An arginine on a strand of the ribonuclease P protein component offers a binder two kinds of grip: a charged side chain and a backbone open to hydrogen bonds. Together with a neighboring helix and a lysine-bearing loop, it shapes the site where this nanobody sits. All structures and binding outcomes here come from computational prediction, and none has been measured.

Target sequence: MLPNQNRLRRREDFAKVYAKGDRYRGTYLSLKILFDSNTTYTRIGIVVSKKVSKLAVTRNRFKRQLRAIFRQLLSQLKDGLQIVVTVTTVASKPNYQELGDDLKNILAKAKVLHGN

Starting nanobody: DVQLVESGGGLVQPGGSLRLSCAASGFDFDDDVMGWFRQAPGKEREFIGAIASEFGITFYAVSVKGRFTISRDNSKNTLYLQMNSLRPEDTAVYYCAAEDPSRDSRNPYDYWGQGTLVTVSS

Modelled complex:
């Protein structure tokens, strides 16, 4: 779904983005974004807290949905971004389109899209 | 209202150890990023390390990696910095800092303590 070169996988890389990344919030999602001038690859890591759901099947569904949304946006994202996406507390769980709209709004206000 | 209070600073000989504490109040300790910074006289504030509570993962500046350890005790709402193998260049005021996860920020640390002085000298 999301290419391997666009996945944030290493624990230390997550920690660095949490420690140093700019924070942007939406309704359902929170993003930490850190620019890395040493790579052209934009990398995405996705976190779903057990506070959102204790069921692994539900957390994995959110991860799959967000990876699919990011795959569609990948060509619009600026290079070298290291992004951690967290699904936060929700009163009602978002559907695919709500996640996509929330993510696009956050990325636009963070000015990380081409032409932004 | 959020408060961060550092303690445990003092005079220590080179090669010694010191443990700093940061008592935190006024926010949900479980969901934030907390960090340690230091500032030597006449220098800019330097990032030391941070802990992200959701993962319990830590990240350290190269200058302190392997010598310093960050930990937290959620039952006491306290962040710790264990400093080993101290050097004179570690002399600084040490600050505890925390994010406010409810807001957008280009500076990820929104709350700061008053600092505690660490002096490493013979």
């Amino acid at each position: 779904m999301l290419p391997n070169q666009n996945r944030l996988r290493r624990r230390e890389d997550f920690a660095k983005v949490y420690a140093k990344g700019d924070r942007y919030r939406g309704t359902y999602l929170s993003l930490k974004i850190l620019f890395d001038s040493n790579t052209t690859y934009t990398r995405i890591g996705i976190v779903v807290s057990k506070k959102v759901s204790k069921l692994a099947v539900t957390r994995n569904r959110f991860k799959r949905q967000l990876r699919a949304i990011f795959r569609q946006l990948l060509s619009q994202l600026k290079d070298g971004l290291q992004i951690v996406v967290t699904v936060t507390t929700v009163a009602s769980k978002p559907n695919y389109q709500e996640l996509g709209d929330d993510l696009k709004n956050i990325l636009a206000k963070a000015k990380v899209l081409h032409g932004n | 209202d959020v408060q961060l209070v550092e303690s445990g600073g003092g005079l220590v000989q080179p090669g010694g150890s010191l443990r700093l504490s940061c008592a935190a109040s006024g926010f949900d300790f479980d969901d934030d990023v907390m960090g340690w910074f230091r500032q030597a006289p006449g220098k800019e504030r330097e990032f030391i390390g941070a802990i992200a509570s959701e993962f319990g993962i830590t990240f350290y500046a190269v200058s302190v990696k392997g010598r310093f350890t960050i930990s937290r005790d959620n039952s006491k709402n306290t962040l710790y910095l264990q400093m080993n193998s101290l050097r004179p260049e570690d002399t600084a005021v040490y600050y505890c800092a925390a994010e406010d996860p409810s807001r957008d920020s280009r500076n990820p640390y929104d709350y700061w303590g008053q600092g505690t002085l660490v002096t490493v000298s013979s």

Residues are numbered sequentially along each chain, without an antibody numbering scheme.

## Alanine at 103

What happens when the binder's CDR3 loop takes R to A at position 103? The mutant ranks slightly worse and is set aside. Both residues hydrogen bond to target R23 through the backbone, so that contact cannot explain the difference, though the missing positive charge might.

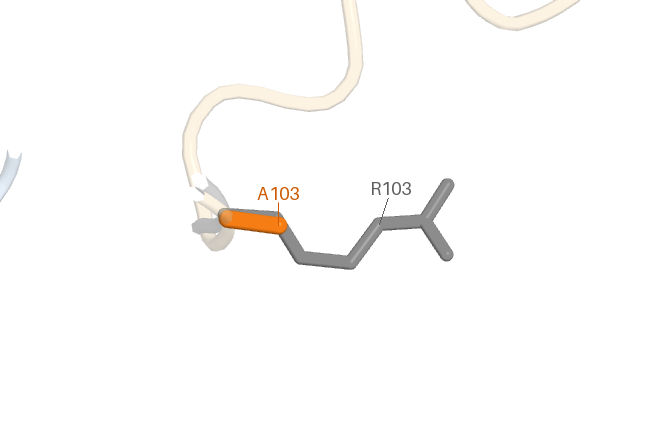
R to A at position 103, with the old side chain gray, the new one orange and no target residue (blue in other close-ups) near enough to draw. Dashes in these pictures mark polar contacts in a single prediction; the text follows the consensus of the predictions, so the two can differ.

## Glutamine at 101

How does the same loop respond to P to Q at position 101? It is predicted to bind more weakly, so proline stays. Glutamine keeps the backbone hydrogen bond to target R25 and even adds contact with target R23. Proline's ring restricts the backbone, and holding the loop in shape may be worth more than the added contact.

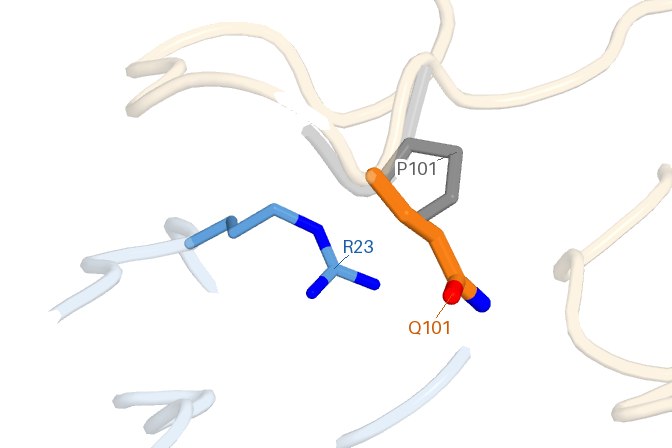
P to Q at position 101, beside target R23.

## Methionine at 33

And in CDR1, what of V to M at position 33? The result is a large predicted loss, and valine stays. Valine rests against target Y18, whereas the methionine mutant cannot be placed on the target with confidence. With no reliable new contacts to read, we can only infer that the longer chain crowds a snug space.

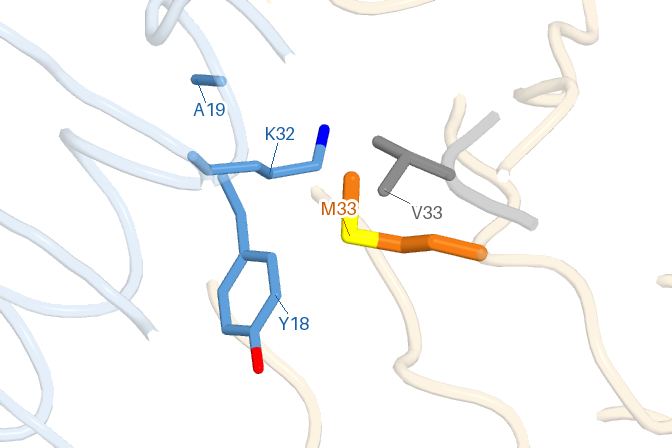
V to M at position 33, with target Y18, A19 and K32.

## Glutamate at 103

What does a charge reversal do, R to E at position 103? It is predicted to destabilize the complex and is dropped. The backbone bond to target R23 survives, but elsewhere binder V33 loses contact with target Y18. Glutamate costs more than alanine does, which suggests that charge matters here.

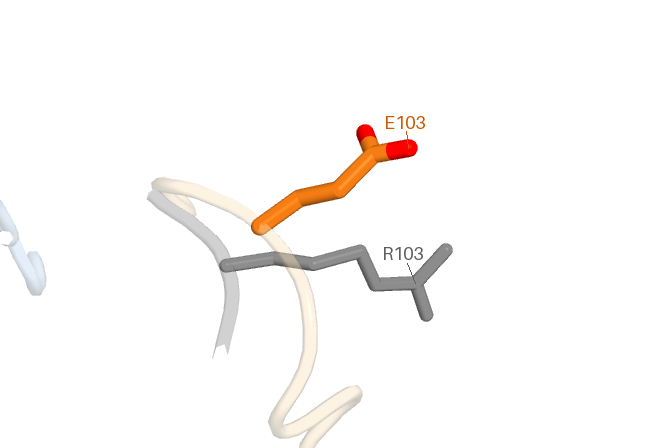
R to E at position 103, with no target residue close enough to show.

## Lysine at 103

What if the charge stays positive, with R to K at position 103? This mutation is predicted to be neutral, and arginine remains. The backbone bond to target R23 is again intact. The substitutions here fit a preference for positive over uncharged over negative, although no salt bridge from this position explains it.

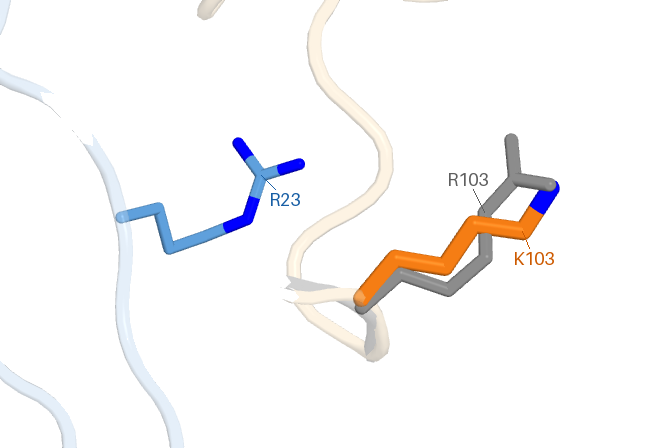
R to K at position 103, near target R23.

## Glycine at 105

What comes of removing a CDR3 side chain, S to G at position 105? The mutant ranks worse than the starting design, which remains the best design so far. Either residue makes a backbone-to-backbone hydrogen bond with target R23. Other contacts shift, with binder I57 leaving target R11, but none clearly accounts for the result.

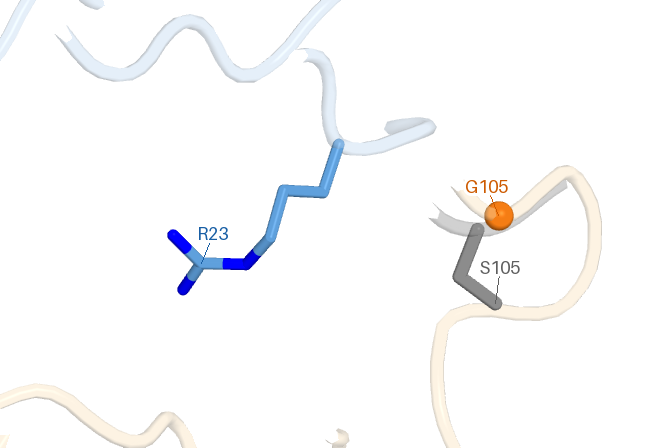
S to G at position 105, next to target R23.

## Leucine at 57

Does it matter where a side chain branches, as in I to L at position 57 in CDR2? The mutant is predicted to bind more tightly and becomes the best design so far. Isoleucine touches target R11 and A15, while leucine also reaches F14 and Y18 on the same helix. Branching farther from the backbone seems to fit this largely nonpolar patch better, even though binder E54 loses its hydrogen bond to target S49.

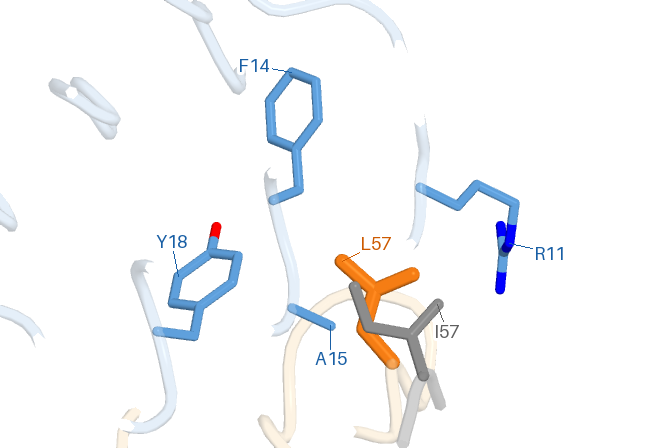
I to L at position 57, among target R11, F14, A15 and Y18.

## Tyrosine at 105

With leucine carried forward, how does S to Y at position 105 fare? It is predicted to be deleterious and is not kept. The backbone pairing with target R23 persists, and the ring finds no target contact of its own. It may be awkward for the loop to accommodate, but the contacts do not settle this.

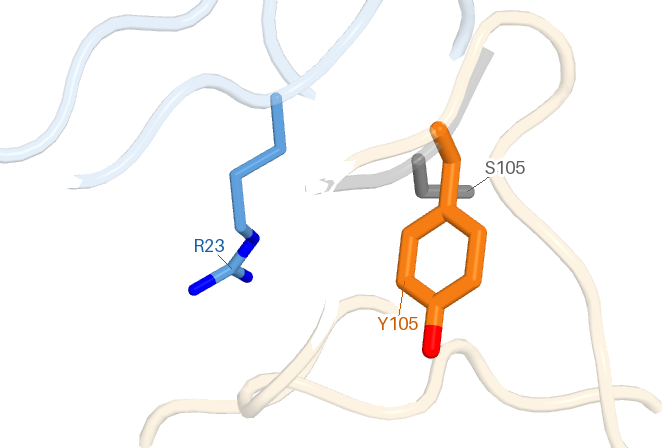
S to Y at position 105, alongside target R23.

## Glycine at 105 with leucine at 57

What would you expect from S to G at position 105 now that the binder carries L57? This time it brings a slight predicted gain, and glycine joins the best design so far. The backbone bond to target R23 is unchanged, while binder S53 meets target Y18 and binder E54 recovers its hydrogen bond to target S49. The same mutation ranks worse alongside I57, so its effect appears to depend on the rest of the interface.

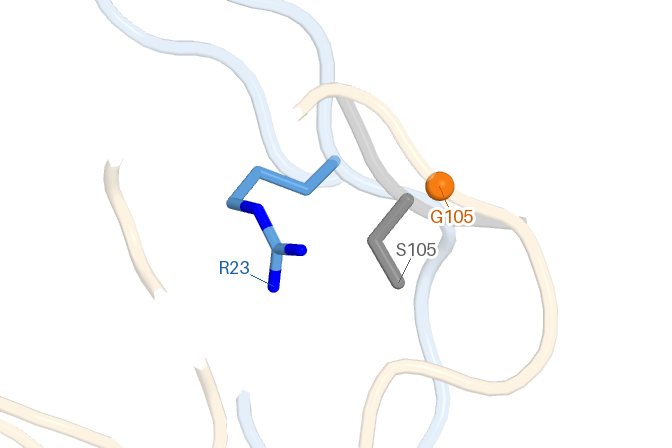
S to G at position 105 in the L57 design, with target R23.

## Leucine at 54

Suppose CDR2 trades a charge for a hydrocarbon, E to L at position 54: what then? The mutant ranks worse, so glutamate stays. Glutamate lies against target S49 and hydrogen bonds to it, whereas leucine contacts target V47 instead. A nonpolar side chain cannot make that bond, and the new contact apparently does not compensate.

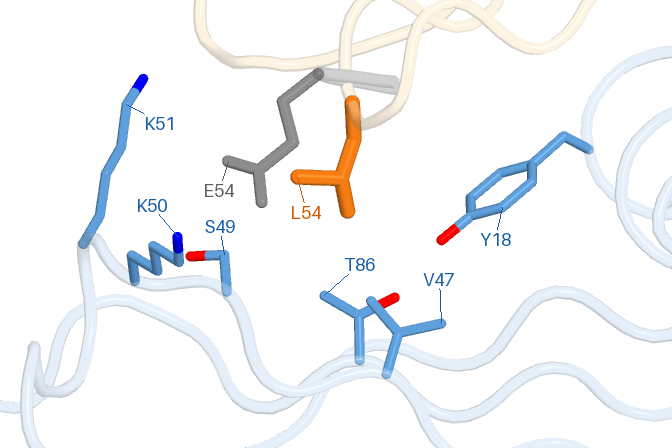
E to L at position 54, with target Y18, V47, S49, K50, K51 and T86.

## Threonine at 104

Back in CDR3, what follows from D to T at position 104? The ranking is about the same, and aspartate is retained. Aspartate touches target Y24, hydrogen bonds to the backbone of target R25 and forms a salt bridge with target K109. Threonine gives up those polar links but lies along target R23, Y24 and R25, plausibly an even trade.

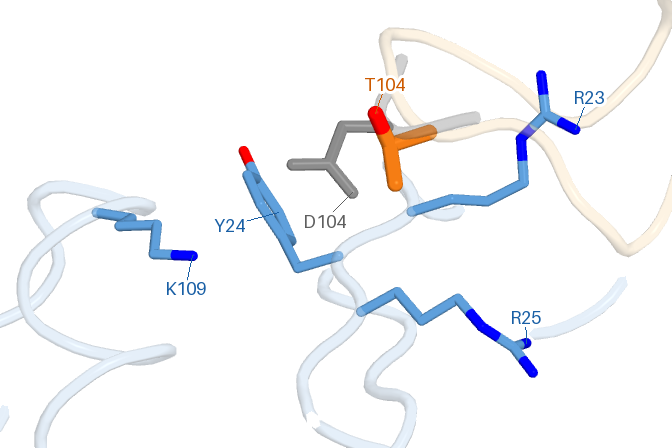
D to T at position 104, with target R23, Y24, R25 and K109.

## Tyrosine at 110

How about D to Y at position 110, near the end of CDR3? Predicted binding is essentially unchanged, and the mutation is left behind. Neither residue holds a steady target contact in this comparison. Aspartate does form a salt bridge with target R23 in the starting design, but a link that comes and goes probably contributes little.

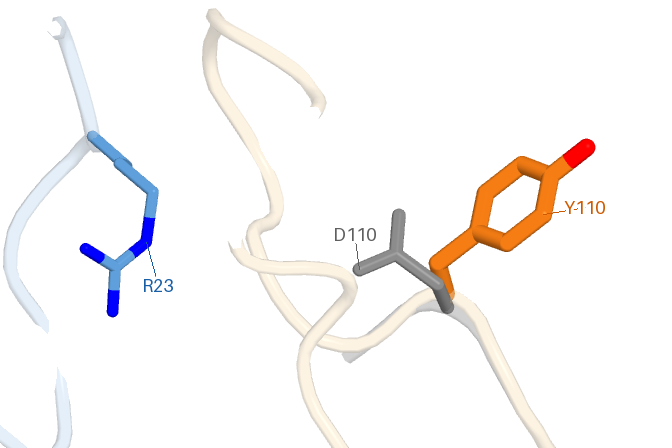
D to Y at position 110, shown with target R23.

## Glutamine at 105

What does a long polar side chain do, G to Q at position 105? The change is predicted to be neutral, so glycine stays. Glutamine makes the same backbone pairing with target R23 as every other residue tried here. Its tolerance argues against the idea that only a tiny residue fits.

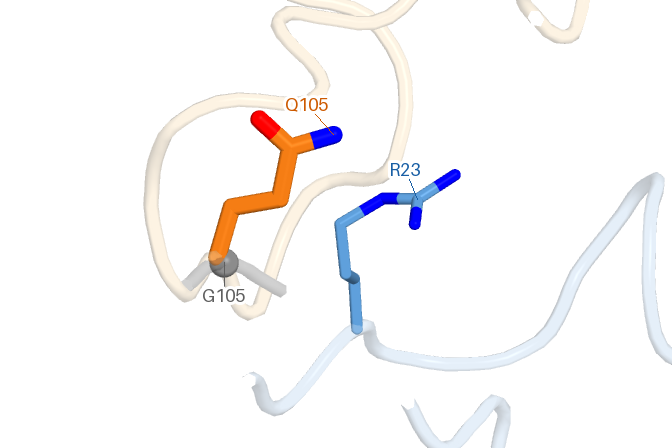
G to Q at position 105, beside target R23.

## Tyrosine at 59

What is the effect of adding a hydroxyl in CDR2, F to Y at position 59? It is predicted to stabilize the complex slightly, and tyrosine is carried forward. Phenylalanine lies across target A15, K16, A19 and K20, and tyrosine keeps these contacts while extending to target E12. A polar tip may suit the charged rim of this patch, with the ring still covering the alanines.

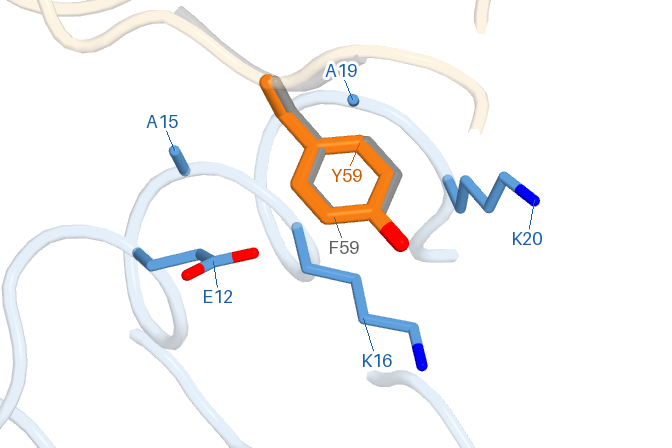
F to Y at position 59, against target E12, A15, K16, A19 and K20.

## Phenylalanine at 109

And what of removing a hydroxyl in CDR3, Y to F at position 109? This mutant is predicted to bind more weakly, and tyrosine stays. Tyrosine rests on target A19 and hydrogen bonds to its backbone, while phenylalanine only grazes that residue. The hydroxyl probably anchors the ring against the end of the helix.

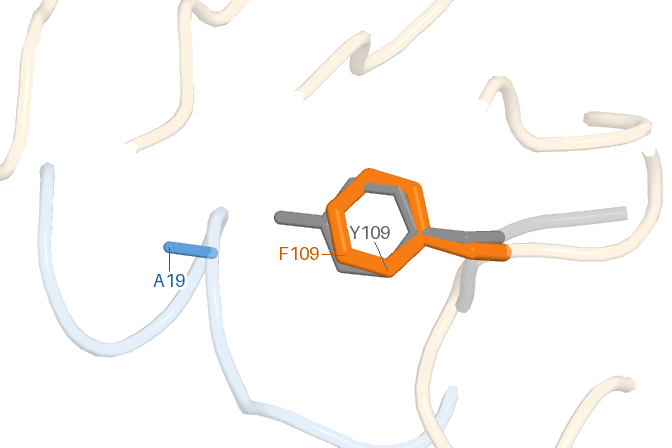
Y to F at position 109, near target A19.

## What the target favors

The best design overall combines I to L at position 57, S to G at position 105 and F to Y at position 59. It ranks far better than the start, and its interface is predicted with confidence.

Final nanobody: DVQLVESGGGLVQPGGSLRLSCAASGFDFDDDVMGWFRQAPGKEREFIGAIASEFGLTYYAVSVKGRFTISRDNSKNTLYLQMNSLRPEDTAVYYCAAEDPSRDGRNPYDYWGQGTLVTVSS

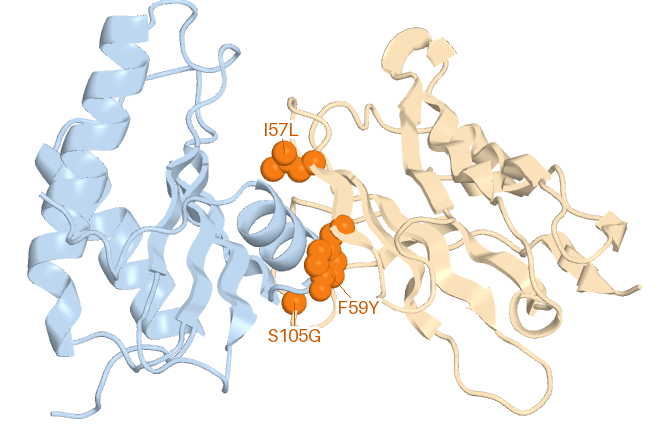
The whole final complex, with the target pale blue, the binder pale orange and the side chains that differ from the start as orange spheres.

Along the target helix, the predictions favor closely fitted side chains: a compact valine at binder position 33, leucine at 57 and, by a small margin, tyrosine at 59. They also favor hydrogen-bonding side chains at 109 and 54, where tyrosine reaches the backbone of target A19 and glutamate reaches target S49.

Along the target strand, CDR3 holds R23 and R25 largely through backbone hydrogen bonds. Binder E99 adds salt bridges to target R23 and K32, though no mutant tests it. Here the predictions prefer proline at binder position 101 and a positive charge at 103, with a slight edge for glycine over serine at 105 only alongside L57. Positions 104 and 110 tolerate the replacements tried.

The predictions argue against methionine at 33, glutamine at 101, a negative charge at 103, tyrosine at 105, and nonpolar replacements that remove the hydrogen bonds at 54 or 109.